User: An exposed valine sits on a strand of small nuclear ribonucleoprotein G, where an antibody Fv is modelled to bind.

Target: MAKVSQPELKRFLDKRIAVNIQGGRKIQGTLRGFDMFLNLVVDEAIEQVHPEAGNPNVWQDGDRCGTVVVRGNSVTSLEALENVKTR

Starting Fv: VH: QVQLVQSGAEVKKPGASVKVSCKASGYRFKYYNMHWVRQAPGQGLEWMGQINPGDGETNYHQNFKDRVTMTRDTSISTAYMELSRLRSDDTAVYYCARWPGFVVPDRYDNPWGQGTTVTVSS VL: DIVMSQSPSSLSASVGDRVTITCKSSQSLSTGREALILLAWYQQKPGKSPKLLIYWASRRASGVPDRFSGSGSGTDFTLTISSLQPEDFATYYCQQSLDGITFGQGTKLEIK

Predicted structure:
Amino acid sequence: MAKVSQPELKRFLDKRIAVNIQGGRKIQGTLRGFDMFLNLVVDEAIEQVHPEAGNPNVWQDGDRCGTVVVRGNSVTSLEALENVKTR
Amino acid sequence: QVQLVQSGAEVKKPGASVKVSCKASGYRFKYYNMHWVRQAPGQGLEWMGQINPGDGETNYHQNFKDRVTMTRDTSISTAYMELSRLRSDDTAVYYCARWPGFVVPDRYDNPWGQGTTVTVSS
Amino acid sequence: DIVMSQSPSSLSASVGDRVTITCKSSQSLSTGREALILLAWYQQKPGKSPKLLIYWASRRASGVPDRFSGSGSGTDFTLTISSLQPEDFATYYCQQSLDGITFGQGTKLEIK
Repeated sequence: MAKVSQPELKRFLDKRIAVNIQGGRKIQGTLRGFDMFLNLVVDEAIEQVHPEAGNPNVWQDGDRCGTVVVRGNSVTSLEALENVKTR
Repeated sequence: QVQLVQSGAEVKKPGASVKVSCKASGYRFKYYNMHWVRQAPGQGLEWMGQINPGDGETNYHQNFKDRVTMTRDTSISTAYMELSRLRSDDTAVYYCARWPGFVVPDRYDNPWGQGTTVTVSS
Repeated sequence: DIVMSQSPSSLSASVGDRVTITCKSSQSLSTGREALILLAWYQQKPGKSPKLLIYWASRRASGVPDRFSGSGSGTDFTLTISSLQPEDFATYYCQQSLDGITFGQGTKLEIK
């Protein structure tokens, strides 16, 4: 589906990112690696939670997870939390 | 406790279809892909594919993609695997299993169902 | 598919022996910058479903005794049982999860 391609991921290396994961879960952390199957290694990862009932657009930090792997087929979308070069 | 409970044994004739169920409990069903693995008598483990129970997206191993359909019913936390055009070499134990798509150290859990024996004979 | 090859196919050993089972993959199982290795080991006893022993090549799953250890990198991996116990009679499988899931053909361990 509409997932970030491998060339796009190189721009995010060593940058803070947010990863939206199946089931409506979300983590933030530093992208440290990925492979040709788009599995992600995310360092200093923190799972995000909703602080307010009924507001799906508001997130705050939850559990600290350390270094995690997100399998490529579990990623729904990925976004930069820092500016990345667009041109 | 996480449990995956599968439907009972099936005996089928070649050309028929079989639908195996796997009822999940003890966790958020939509958070994890459900996987199906089979094992023919005296043989190794063969991954068949997976389903994302949130949106129903599937990924099938190439050996099964023409004959397998994986579905789910989120209202009863149940995954299904249907295999059509059965042949005698489809005789196997069929397992559902949960692998995490989001792996955190020290929290890795990999529950398996008890298995469903499917026998295909003429 | 990433092919997983185990050796030996079977072996017999005595209680107390050190046992080594090897697994080779057709391509590297490392993620990204060699940070993590998507290789696991499973134990299966007759009539039972498989049980996870080791993930990420070397981390023991919860409740797995210290005598089980995993090692390796790149394409070459090893499961070691340091002092074989009677309950370790089983078939062992390696498994990659880098691209889909593929299992090795299994190693049947018989206790003399």

How do they meet?

Advisor: That valine, target V69, pairs backbones with CDR-H3 while light-chain side chains gather around it. Numbering runs sequentially along each chain. All structures and binding effects here are computed, not measured.

User: Heavy-chain V104 rests against target C65. How does V to T at position 104 change predicted binding?

Advisor: It sharply erodes predicted binding, so the start remains the baseline. No reliable bound structure emerges; a hydroxyl may be unwelcome at this nonpolar contact.

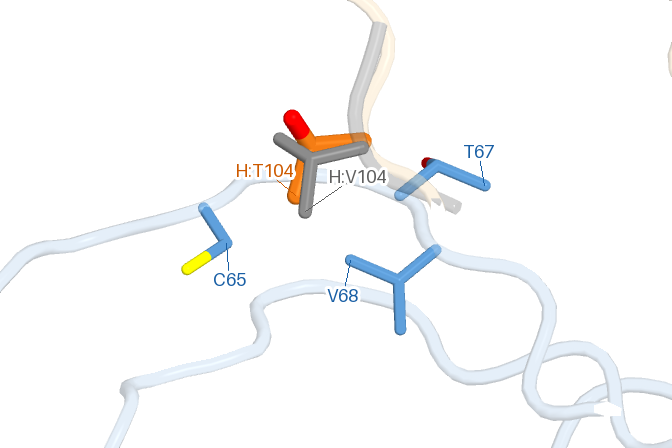
Heavy-chain V to T at position 104, old side chain gray and new orange, with target C65, T67 and V68 in blue. Each close-up shows one of several predicted models, with close polar atoms joined by dashes; the text follows the consensus of the predictions, so the two can differ.

User: Heavy-chain N33 hydrogen-bonds to target Q22, and light-chain Q27 grazes target M36 and F37. Would N to Q at position 33 with Q to S at position 27 raise or lower predicted binding?

Advisor: Raise it, most likely, and this design becomes the baseline. Heavy-chain Q33 bonds to target N73, heavy-chain K30 and N52 gain bonds to target Q22 and N73 respectively, and light-chain S27 makes no lasting contact. Glutamine's reach may help, though neither edit is tested alone.

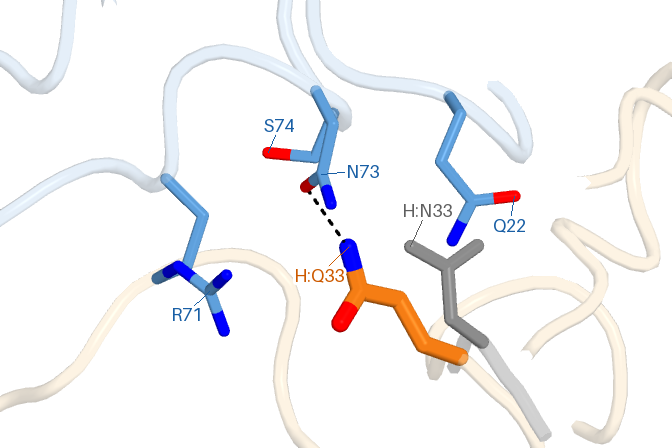
Heavy-chain N to Q at position 33, near target Q22, N73 and S74.

User: Heavy-chain V103 pairs backbones with target V69. Is modelled binding diminished by V to I at position 103?

Advisor: No, predicted binding is enhanced, and the edit joins the baseline. The same backbone bond persists, so the contacts don't explain the gain.

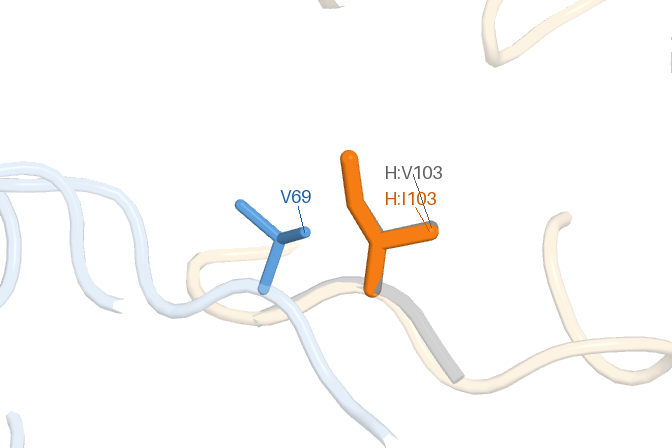
Heavy-chain V to I at position 103, beside target V69.

User: Heavy-chain Q33 now bonds to target N73 and S74. Light-chain L98 touches target D35 and F37, its backbone bonding to N39. Is the binder expected to be worse after Q to L at position 33 and L to A at position 98?

Advisor: Yes, it is predicted to bind worse, and both edits are dropped. Heavy-chain L33 leans on target Q22, and neighbouring hydrogen bonds vanish; light-chain A98 loses only target D35. Lost polar bonds or reduced packing could be responsible.

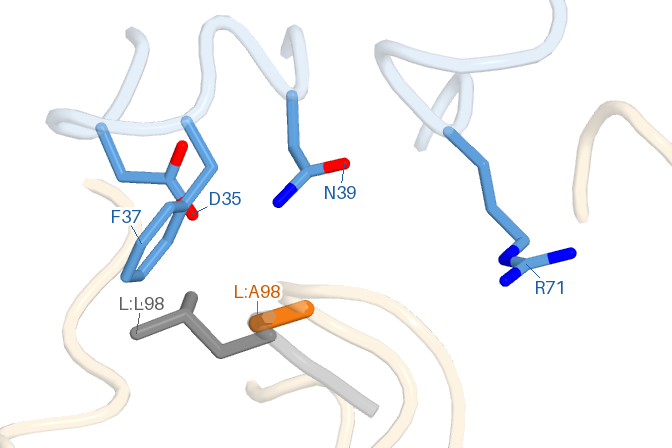
Light-chain L to A at position 98, near target D35, F37 and N39.

User: Light-chain L38 lies against target N39 and V69. Does L to D at position 38 improve predicted binding, or is it a liability?

Advisor: It's a severe predicted liability, so leucine stays. The complex cannot be modelled with confidence. Burying a charge beside target V69 is probably costly.

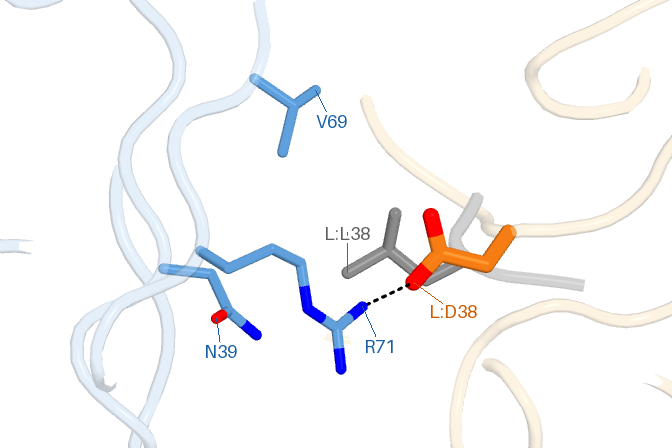
Light-chain L to D at position 38, near target N39, V69 and R71.

User: Heavy-chain G101 bonds through its backbone to target R71 and S74. What does G to S at position 101 do to computed binding?

Advisor: It boosts predicted binding and enters the baseline. Serine keeps the backbone pairing with target R71 and hydrogen-bonds to Q22 and S74. Its small hydroxyl seems to suit this polar niche.

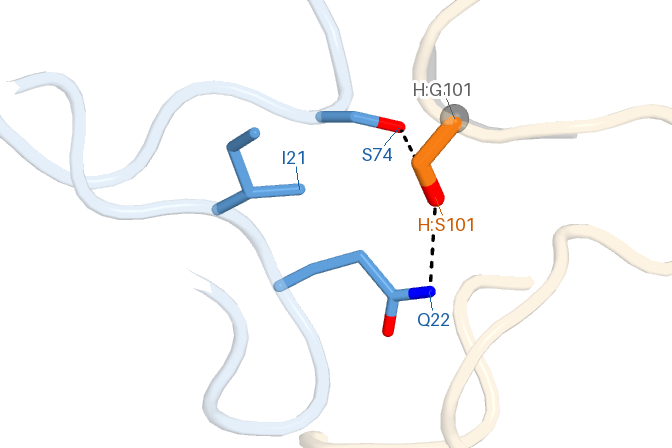
Heavy-chain G to S at position 101, near target I21, Q22 and S74.

User: Light-chain A35 has no stable contact, while light-chain W56 covers target V69. Would A to L at position 35 with W to S at position 56 raise or lower predicted binding?

Advisor: Lower it, most likely; the baseline holds. Light-chain L35 reaches target R32 and V41, but light-chain S56 loses touch, and heavy-chain R107 loses its salt bridge to target D63. Those losses may outweigh the new packing, though the edits' effects can't be separated.

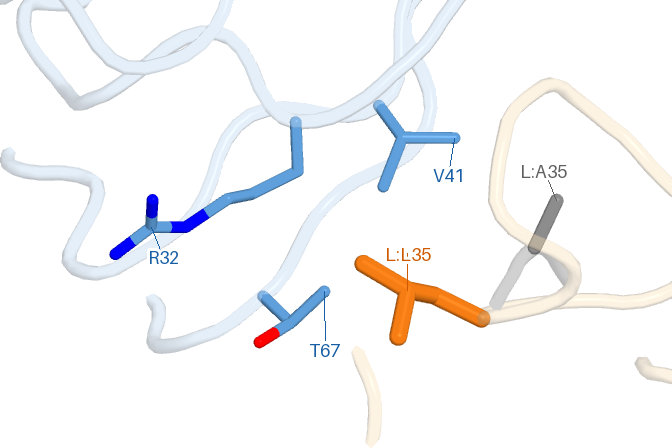
Light-chain A to L at position 35, near target R32, V41 and T67.

User: Heavy-chain Y31 rests on target R25, and the backbone of heavy-chain G54 bonds to target Q22. Is modelled binding diminished with Y to A at position 31 and G to Q at position 54?

Advisor: Yes, in the predictions, so neither is kept. Alanine still touches target R25 and glutamine bonds to the backbone of target G23, but heavy-chain Q33, Q50 and N52 lose bonds around target N73 and S74. Together the edits may unsettle that network.

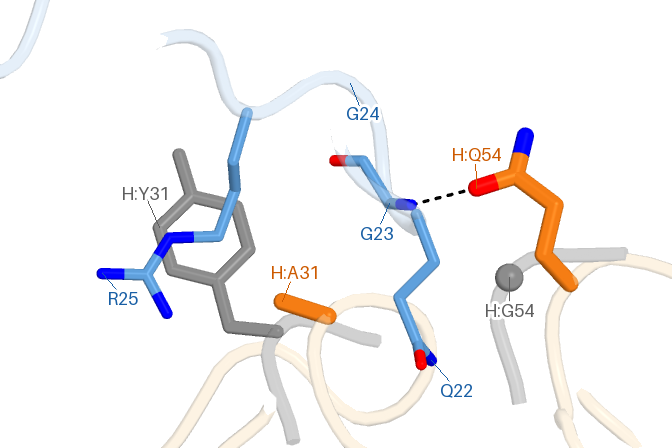
Heavy-chain Y to A at position 31 and G to Q at position 54, near target Q22, G23 and R25.

User: Heavy-chain I103 pairs backbones with target V69. Is the binder expected to be worse after I to V at position 103?

Advisor: No, it is predicted to bind about the same, and isoleucine stays. The backbone bond survives. Isoleucine's earlier advantage doesn't show here, so it may depend on the surrounding residues.

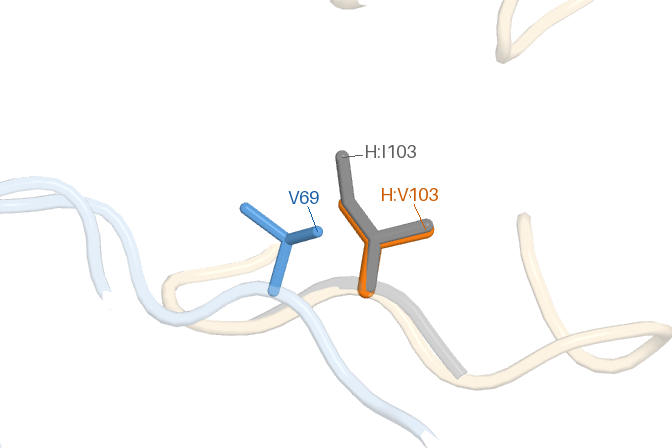
Heavy-chain I to V at position 103, beside target V69.

User: Heavy-chain F102 nestles among target I21, R25, I27 and V70. Is F to D at position 102 an improvement or a liability?

Advisor: A major predicted liability, leaving the baseline unchanged. No dependable bound arrangement appears. This largely hydrophobic pocket probably welcomes an aromatic ring and cannot compensate for stripping water from a carboxylate.

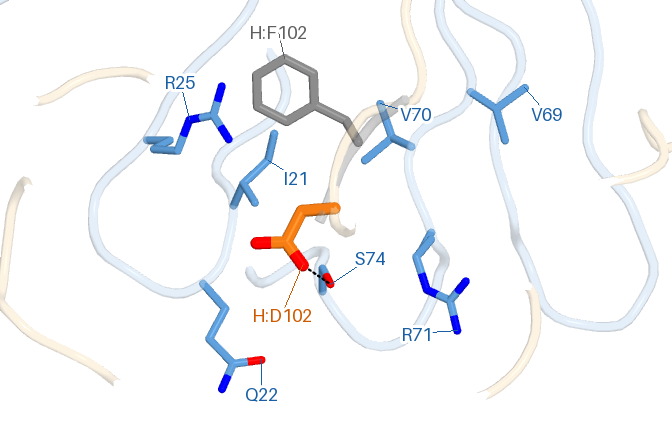
Heavy-chain F to D at position 102, near target I21, R25 and V70.

User: Heavy-chain V104 now touches target C65 and V68. How does V to T at position 104 change computed binding on this baseline?

Advisor: It erodes predicted binding, less drastically than before, and valine stays. Threonine touches the same residues. Since the two have similar shapes, polarity is the likely cost.

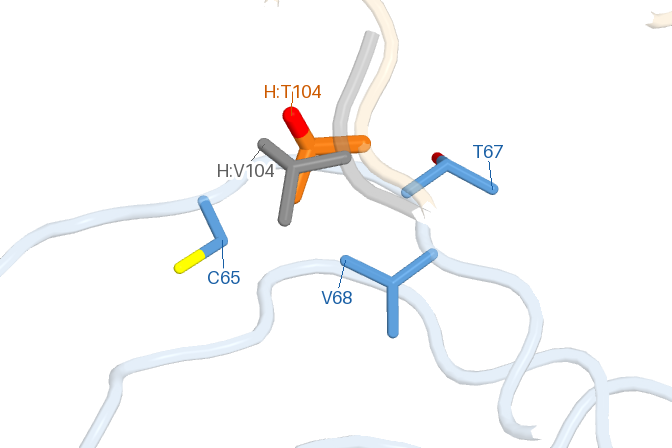
Heavy-chain V to T at position 104, near target C65, T67 and V68.

User: Light-chain L38 still meets target N39 and V69. Would L to Q at position 38 raise or lower predicted binding?

Advisor: Neither; predicted binding is about level, and leucine is retained. Glutamine only brushes target V69, and light-chain G32 loses its backbone bond with target F34. This tolerance suggests that aspartate's problem is charge more than lost packing.

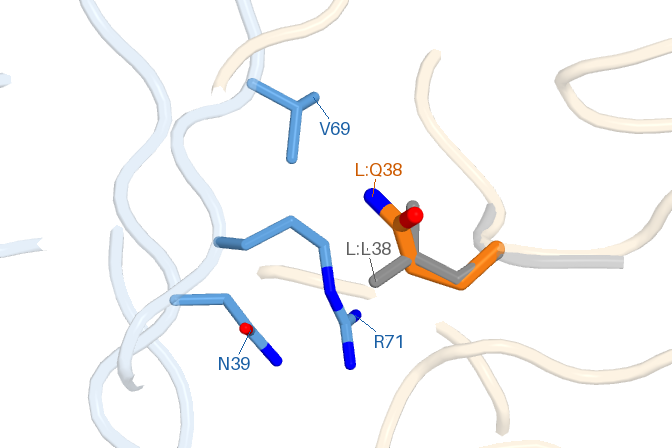
Light-chain L to Q at position 38, near target N39, V69 and R71.

User: Heavy-chain S101 bonds to target Q22 and S74 and pairs backbones with R71. Does S to I at position 101 diminish modelled binding?

Advisor: Yes, predicted binding is greatly diminished, so serine stays. Isoleucine presses against target I21, Q22 and S74, but all of serine's hydrogen bonds disappear. Its branched bulk probably pries the backbones apart.

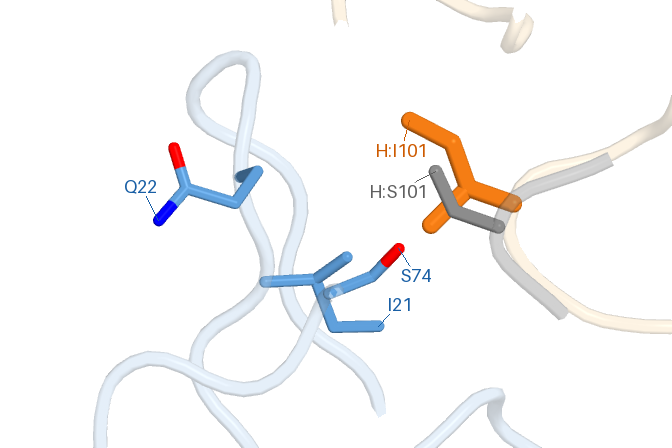
Heavy-chain S to I at position 101, near target I21, Q22 and S74.

User: The backbone of heavy-chain K30 bonds to target Q22. Is the binder predicted to be worse after K to N at position 30?

Advisor: No, it is expected to bind about the same, and the baseline keeps lysine. Asparagine makes the same backbone bond, which may be why the side chain matters little.

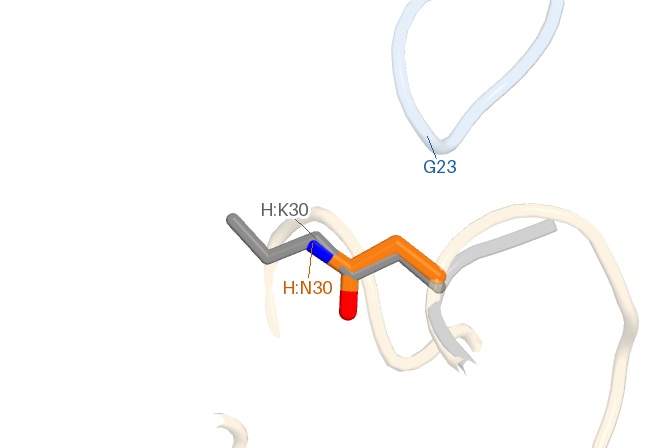
Heavy-chain K to N at position 30, near target G23.

User: Heavy-chain Y108 only skims target R71. Does Y to T at position 108 help, or is it a liability?

Advisor: It's a predicted liability and isn't adopted. Threonine makes no persistent contact. So faint a loss hardly explains the result; tyrosine may support the shape of CDR-H3.

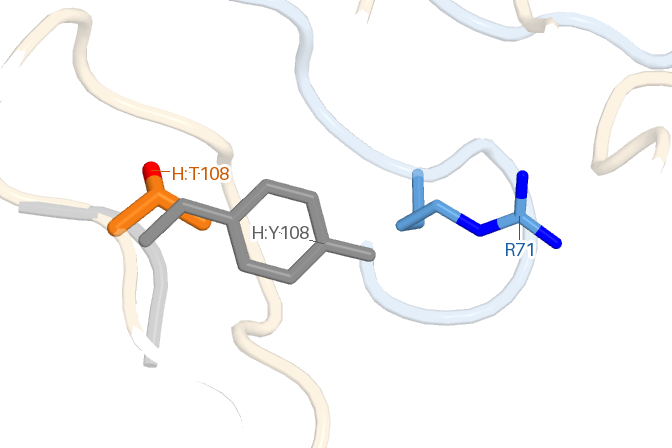
Heavy-chain Y to T at position 108, near target R71.

User: Which design is best overall?

Advisor: The one carrying heavy-chain N to Q at position 33, G to S at position 101 and V to I at position 103, plus light-chain Q to S at position 27. It is predicted to bind far better than the start, with a confidently modelled interface.

Its sequence: VH: QVQLVQSGAEVKKPGASVKVSCKASGYRFKYYQMHWVRQAPGQGLEWMGQINPGDGETNYHQNFKDRVTMTRDTSISTAYMELSRLRSDDTAVYYCARWPSFIVPDRYDNPWGQGTTVTVSS VL: DIVMSQSPSSLSASVGDRVTITCKSSSSLSTGREALILLAWYQQKPGKSPKLLIYWASRRASGVPDRFSGSGSGTDFTLTISSLQPEDFATYYCQQSLDGITFGQGTKLEIK

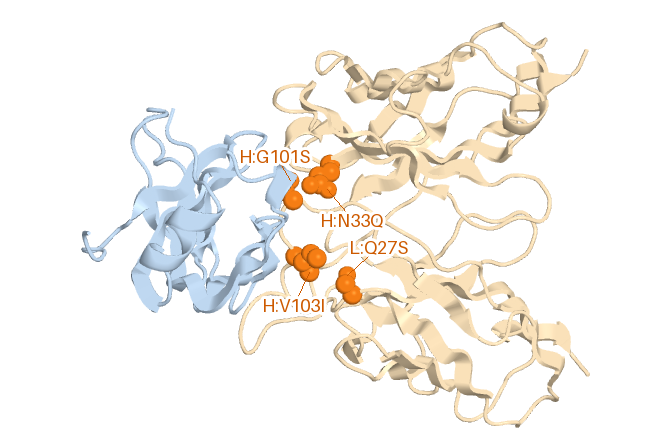
The final complex, target pale blue and binder pale orange, with side chains that differ from the start as orange spheres.

User: What does this target want from a binder?

Advisor: The predictions favor a CDR-H3 that pairs backbones with target V69 and R71. Along that heavy-chain loop, they prefer small, polar serine at 101, phenylalanine in the hydrophobic pocket at 102, isoleucine or valine at 103, nonpolar valine at 104 and tyrosine at 108.

Around it, they favor heavy-chain Q33, Q50 and N52 hydrogen-bonding to the target's N73 and S74 patch, light-chain W56 over target V69, and light-chain L98 against target F37, although that evidence comes from paired edits. They argue against bulk at heavy-chain 101, a hydroxyl at heavy-chain 104, and aspartate at heavy-chain 102 or light-chain 38.